Binder variants against a DUF29 domain-containing protein

The target was a DUF29 domain-containing protein from Methylobacterium.

Target sequence: MVEPAPGTPAALVRRLLANLLKAALTADDRHSLAWRQEARRIRSQLMANPSALERLKIDGLWWLAIGDAEAPELRAEEKMIEWGQPKICPITIAEISASDFDVDRAVQHLRETAATG

Starting minibinder: QFFNFNAKFDEEEFEKARKALHKELEKYLKKNGKEDKLKELDVFVFAFVSIVEVIPDGDEEEKKLAHKMLERMFKVFGIDEEMKKRIVKKFQ

The two are predicted to dock like this:
């Protein structure tokens, strides 16, 4: 079910990654903007307790986030998500927690990694 | 169903299982002439154990997604049915 982001740091990072990935892979600018806004909200929530991020195994969360982003209603509107997707998460925990983290830059980075495949 | 447990491991137990799994799959790949997949084995094992670490107790939807993504991961990393059986045996 779609709910406010769950409270655990792992769930929030997973949802952050899913929103960034959806924003990167959609051709629909309106959907992309909505998912970027959600990613900003989630990242803001994570920064309330950034030390909780230090032990997260982001590569597993990356694979779960791929699953989240492949929702059936979403797949009808975008290219195959796993095509060209890296097997290792292209965004690190350190980058997410950095004071200069930027959602638009992260989305562009994901687009570039998906294109090279 | 690929996974059938809600076990939570302490870090030491999980690391032992992860290393044992890596060693067993490495032997399998070498024995079956699939050494070209050895470089991806580390990535697979780390991603696999990360998913297992976040599989929650009691929530059917989260278990279903985790199993779906494990099956996807098996396909992407070329984990055949025999390897899947060995993995399941290790984590039951």
């Amino acid at each position: 079910m779609v709910e406010p982001a769950p409270g655990t740091p792992a769930a929030l990072v997973r949802r952050l990654l899913a929103n960034l990935l959806k924003a990167a892979l959609t051709a629909d600018d309106r959907h992309s903007l909505a998912w970027r806004q959600e990613a900003r909200r989630i990242r803001s929530q994570l920064m309330a307790n950034p030390s909780a991020l230090e032990r997260l195994k982001i590569d597993g969360l990356w694979w779960l986030a791929i699953g989240d982003a492949e929702a059936p209603e979403l797949r009808a509107e975008e290219k195959m998500i796993e095509w060209g997707q890296p097997k290792i998460c292209p965004i690190t925990i350190a980058e997410i927690s950095a004071s200069d983290f930027d959602v638009d830059r992260a989305v562009q980075h994901l687009r570039e990694t998906a294109a090279t495949g | 169903q690929f996974f059938n447990f809600n076990a939570k491991f302490d870090e030491e137990e999980f690391e032992k299982a992860r290393k044992a799994l890596h060693k067993e799959l490495e032997k399998y790949l070498k024995k079956n002439g699939k050494e070209d997949k050895l470089k991806e084995l580390d990535v697979f094992v780390f991603a696999f154990v990360s998913i297992v670490e976040v599989i929650p107790d009691g929530d059917e939807e989260e278990k279903k997604l985790a199993h779906k993504m494990l099956e996807r991961m098996f396909k992407v990393f070329g984990i055949d049915e025999e390897m899947k059986k060995r993995i399941v045996k290790k984590f039951q």

All structures and binding outcomes here were computed, and none was measured experimentally.

1. E61G appeared to have no effect on predicted binding. In helix 3 of the binder, neither the glutamate nor the glycine held a lasting contact with the target, so there was probably little to lose. Binder E11 picked up a salt bridge to target R55 without evident benefit, and the starting design remained the current lead.

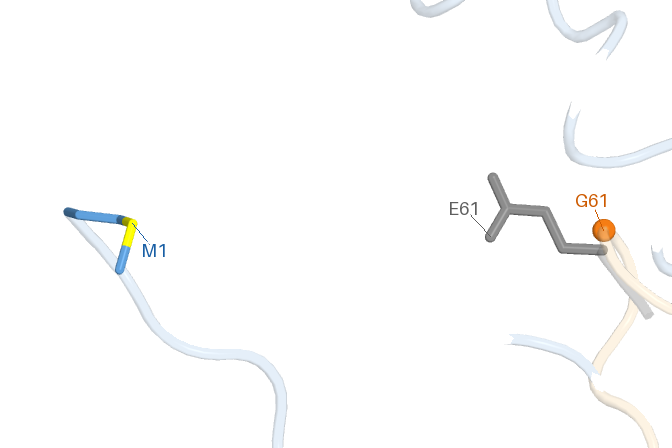
E61G with target M1, showing the old side chain in gray, the new one in orange and the target in blue. Dashes in these pictures mark polar contacts in a single prediction; some don't hold up in repeat predictions, and the text doesn't count them.

2. For this binder, V43N helped predicted binding greatly. The valine, in helix 2, had rested against target K87 and I88. With asparagine, the binder shifted and position 43 met target W83, while binder F46 took over K87 and I88 and binder D42 formed a salt bridge to K87. The gain plausibly came from this whole rearrangement, which engaged a large aromatic side chain without abandoning the old patch. This variant became the current lead.

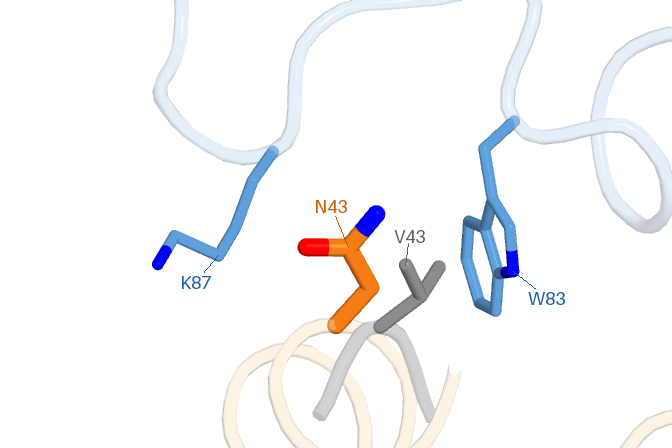
V43N with target W83 and K87, the old binder overlaid on the new pose.

3. When M69A was introduced, the computed verdict was impaired binding. The helix 3 methionine had lain against target G67, whereas alanine only grazed target L64. Glycine leaves a helix surface open, and a methyl group was perhaps too short to reach it. Binder E61 also lost its salt bridges to target R14 and R15, although binder E62 gained hydrogen bonds to target T8. The methionine stayed.

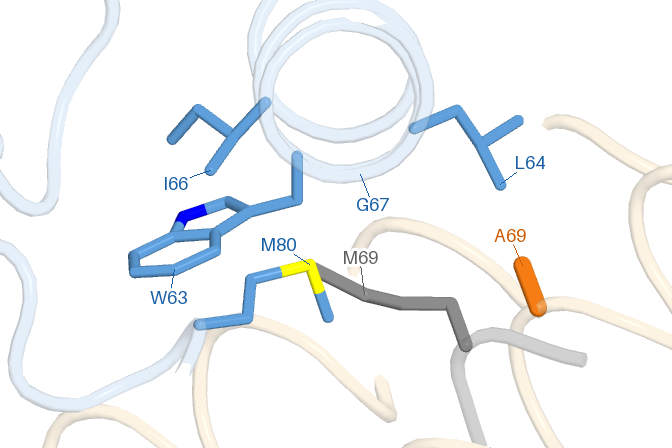
M69A with target W63, L64, I66, G67 and M80.

4. Against the target, the E61S variant was predicted to perform on par with the current lead. In the shifted pose, binder E61 had formed salt bridges with target R14 and R15, while serine merely brushed A11 and R14. Exposed charge pairs often contribute little because water competes for them, and new contacts from binder L65 to target L64 and D68 may have offset any loss. The replacement was not kept.

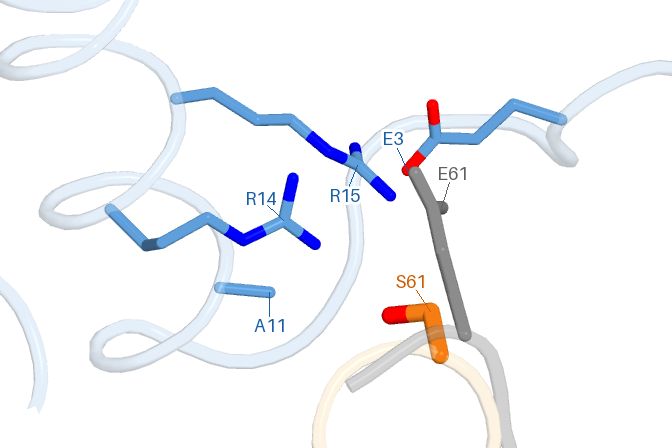
E61S with target E3, A11, R14 and R15.

5. Against the current lead, A47F likely lost on modelled binding. Both side chains met target W63 from helix 2, so the larger ring found no additional partner. Binder D42 lost its salt bridge to target K87, while binder V54 reached target K57. One reading is that alanine let the helix sit close to the tryptophan and extra bulk disturbed that fit. Alanine was retained.

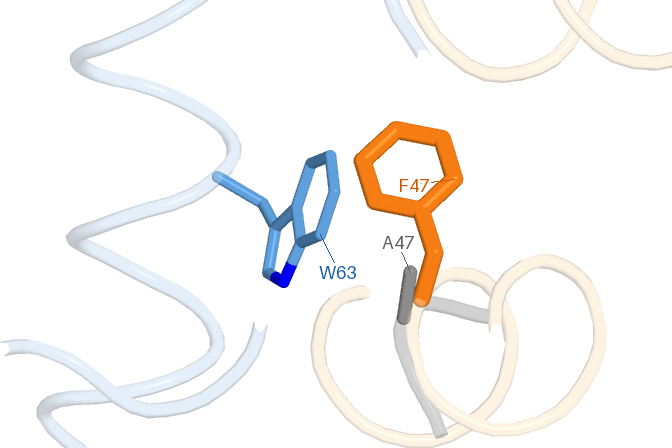
A47F with target W63.

6. F46Q appeared to impair predicted binding severely. The helix 2 phenylalanine had spanned target D59, K87 and I88, but glutamine made only a glancing contact with target K57. The binder moved, losing the salt bridges from its D42 to target K87 and from its E61 to target R15. New ones from helix 3 to target E70 and E82 did not make up the difference. The ring seemed to steady the pose of this particular design, and it stayed.

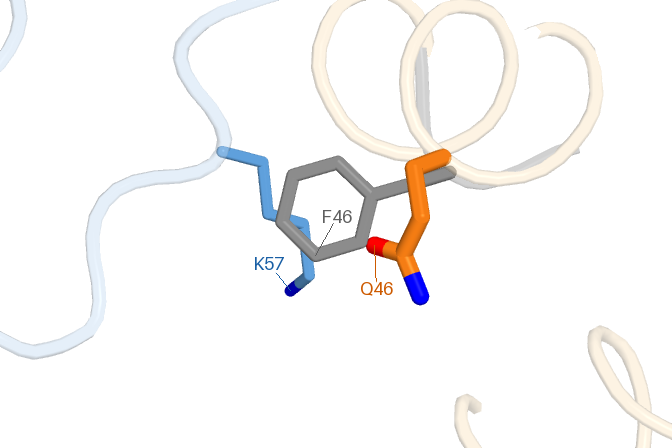
F46Q with target K57, the old binder overlaid on the new pose.

7. For this binder, M73E strongly hindered predicted binding. The helix 3 methionine had only skimmed target M80, yet the glutamate variant could not be placed reliably on the target and was dropped. So faint a contact did not explain so large an effect. Possibly the charge was poorly tolerated in nonpolar surroundings, either at the interface or between the binder's own helices.

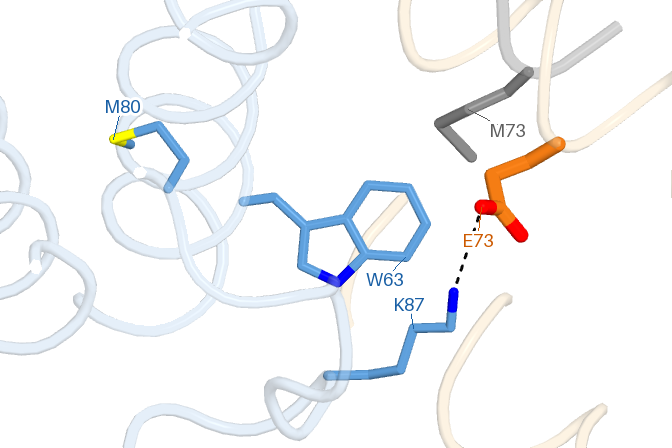
M73E with target W63, M80 and K87.

8. When E40F and V76D were introduced together, the computed verdict was improved binding. In helix 2, the glutamate had touched target W83, and phenylalanine covered both W83 and G84. In helix 3, the valine had lacked a steady partner, and aspartate hydrogen-bonded to W83. Tryptophan suits both kinds of neighbor, having a broad nonpolar face and a ring NH that donates a hydrogen bond. Binder N43 also gained contact with target W63 and hydrogen bonds to the backbone of W83 and Q85, while binder E61 lost its salt bridges. Neither replacement was tested alone, so the credit belonged to the pair, and both entered the current lead.

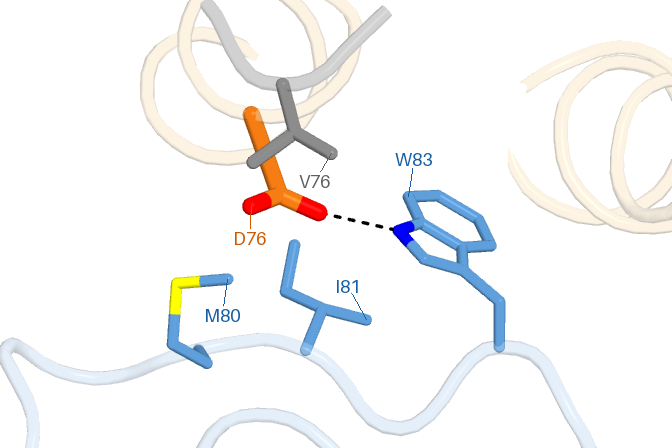
V76D with target M80, I81 and W83.

9. Against the target, the A47E variant was predicted to perform far worse than the current lead. Alanine had nestled against target W63, and with glutamate no dependable binding arrangement emerged. As with phenylalanine, size was a likely problem, here perhaps compounded by the cost of stripping water from a carboxylate. The variant was set aside.

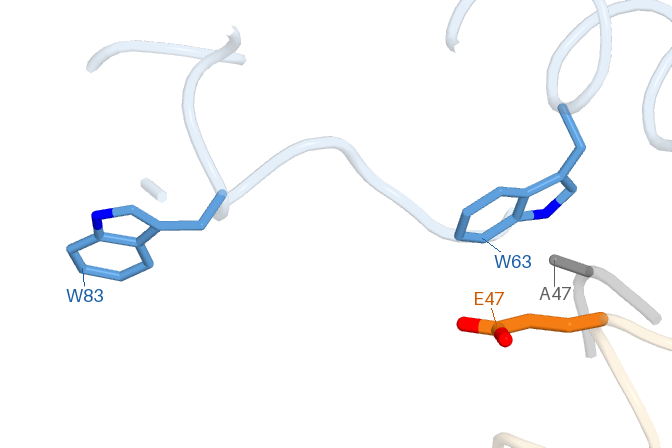
A47E with target W63 and W83.

10. Against the current lead, N43I with F44I likely lost on modelled binding by a wide margin. Binder N43 had touched target W63 and hydrogen-bonded to the backbone of W83 and Q85. Isoleucine, whose side chain cannot make such bonds, lay against target D59 and I88 in a shifted pose. Next door in helix 2, F44 had contacted target W83, but I44 found no stable partner, and binder F40 also let go of W83 and G84. Losing the hold around W83 probably explained the result, though the blame could not be divided. Neither replacement was kept.

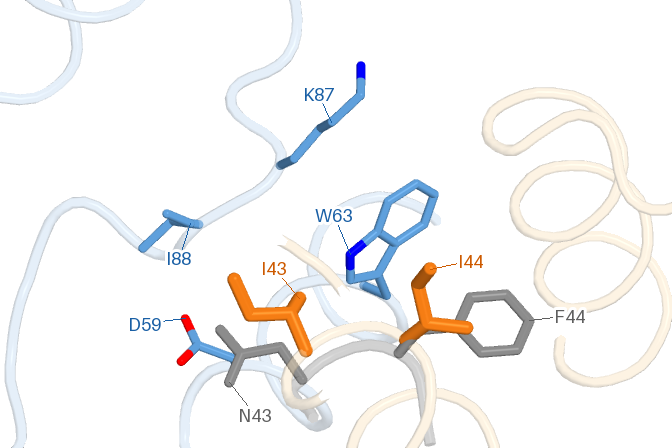
N43I and F44I with target D59, W63, K87 and I88, the old binder overlaid on the new pose.

11. G58F appeared to improve predicted binding. The glycine, in the loop between helices 2 and 3, had made no persistent contact, whereas phenylalanine settled against target A10, A11, L61 and L64. Covering this nonpolar patch with a broad ring was the likely benefit. Binder I51 and V54 also gained contacts with target G60 and L61, respectively, and binder E62 traded its salt bridge to target R14 for a hydrogen bond to the backbone of T8. This variant became the current lead.

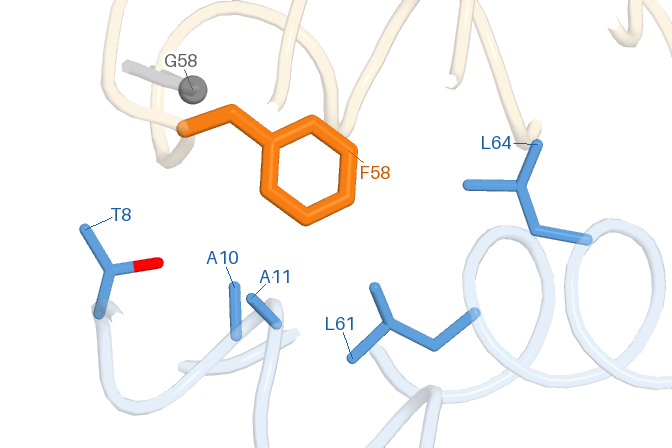
G58F with target T8, A10, A11, L61 and L64.

12. For this binder, D57Q was binding-neutral in the prediction. At the end of helix 2, both residues leaned on target L56, and the longer glutamine added hydrogen bonds to the backbone of target R55 and K57. Those bonds may simply have replaced ones to water, for little net gain. Aspartate stayed.

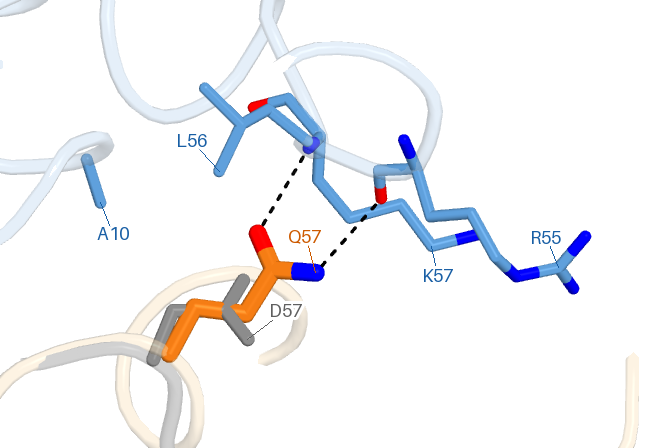
D57Q with target A10, R55, L56 and K57.

13. When M69S was introduced, the computed verdict was no change in binding. Methionine had by now been contacting target L64, G67 and I81, and serine exchanged these for a hydrogen bond to target R14. Shortening this residue to alanine had been costly earlier, so either the new bond compensated or the interface, now extended by binder F40, F58 and D76, depended less on position 69. The current lead was unchanged.

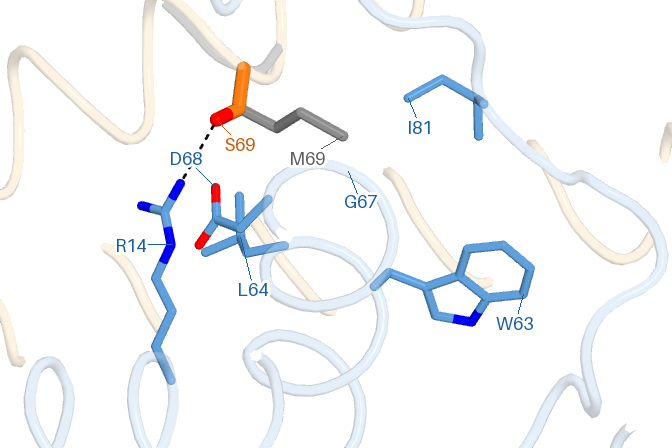
M69S with target R14, L64, G67 and I81.

14. Against the target, the variant combining F44L and A47W was predicted to perform far worse than the current lead. Leucine lost the contact that binder F44 had made with target W83. Tryptophan kept alanine's contact with target W63 and also reached I81 and E82, but binder F40 left target G84 and the salt bridge from binder D42 to target K87 broke. Crowding at 47, the missing ring at 44, or both could have been responsible. Neither was carried forward.

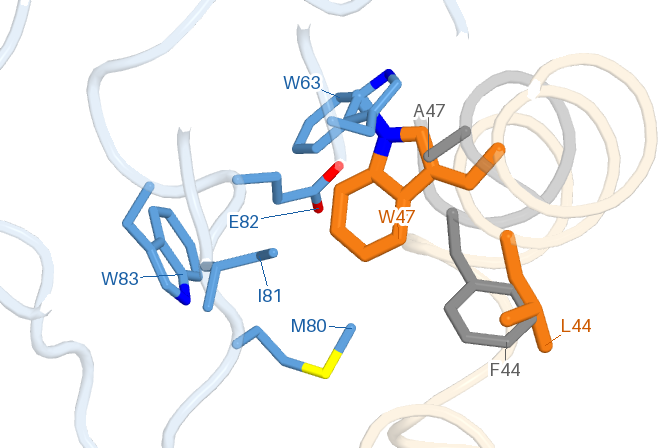
F44L and A47W with target W63, M80, I81, E82 and W83.

15. Against the current lead, F58L likely lost on modelled binding. Where the loop phenylalanine had covered target A10, A11, L61 and L64, leucine made only light contact with A10, L61 and L64. Binder I51 also lost target G60, and binder E62 lost its hydrogen bond to the backbone of target T8. Together with the glycine result, this suggested that the patch called for reach and breadth as well as nonpolar character. Phenylalanine stayed.

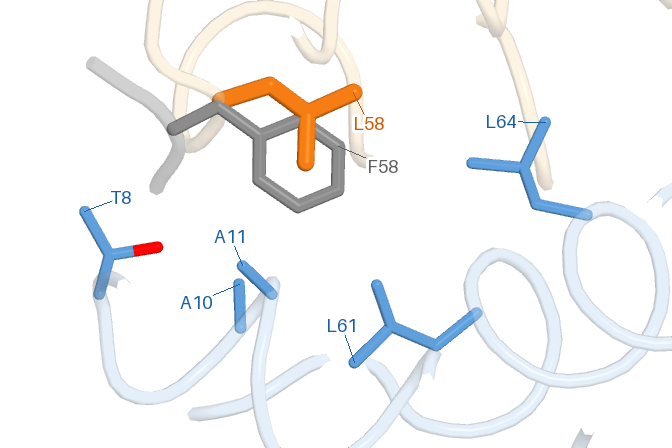
F58L with target T8, A10, A11, L61 and L64.

16. F46Q, tried on the current lead, appeared to have no effect on predicted binding. Phenylalanine had contacted target D59 and K87, and glutamine kept K87. Binder N43 also reached that lysine, binder D42 lost its salt bridge to it, and binder R18 no longer held a like charge near it. The same replacement had been very damaging in variant 6, but this time the pose held, perhaps because the contacts added since then anchored it. The tie left F46 in place.

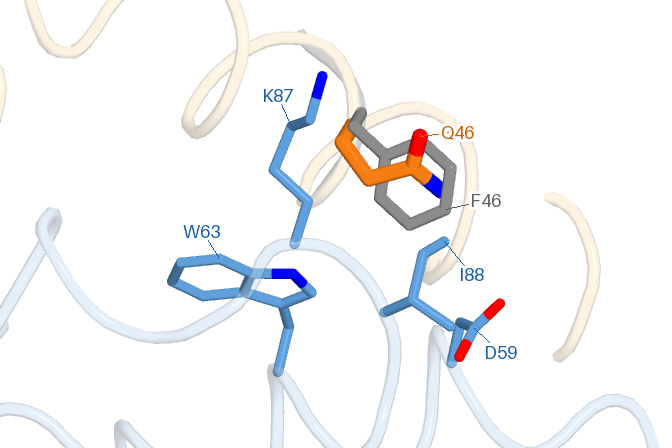
F46Q with target D59, W63, K87 and I88.

The best design overall carried E40F, V43N, G58F and V76D. It was predicted to bind far better than the start, and its interface was modelled with confidence.

Final sequence: QFFNFNAKFDEEEFEKARKALHKELEKYLKKNGKEDKLKFLDNFVFAFVSIVEVIPDFDEEEKKLAHKMLERMFKDFGIDEEMKKRIVKKFQ

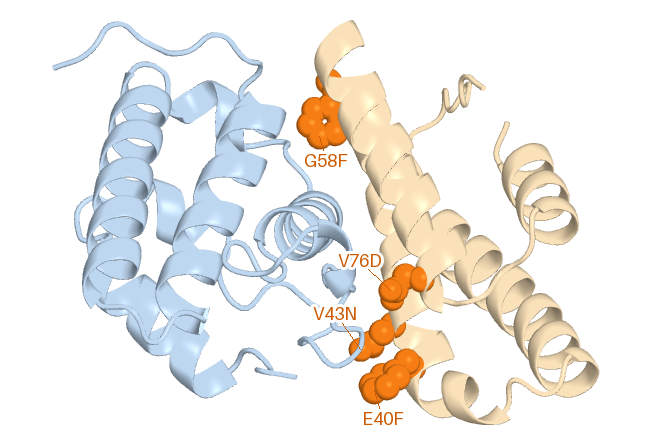
The whole final complex, with the target in pale blue, the binder in pale orange and side chains that differ from the start as orange spheres.

Taken together, the predictions favored a binder that surrounded target W83, sat close to W63 and covered the nonpolar patch of A10, A11, L61 and L64. Around W83, that meant aromatic rings at binder positions 40 and 44, an asparagine at 43 to bond with the target backbone, and a hydrogen bond acceptor such as aspartate at 76, although 40, 44 and 76 were only changed in pairs of replacements. Against W63, the small alanine at binder position 47 fared best, and on the nonpolar patch, phenylalanine at 58 beat both leucine and glycine. Methionine suited binder position 73, which ended up against target I81 and W83.

The predictions argued against bulk or negative charge at binder position 47, glutamate at 73, and combinations that removed the ring at 44. Binder F46 and M69 mattered in an earlier design but accepted polar replacements once the interface was broader, so such changes need judging in their own background. Salt bridges from binder position 61 and extra hydrogen bonds from 57 brought no clear predicted advantage.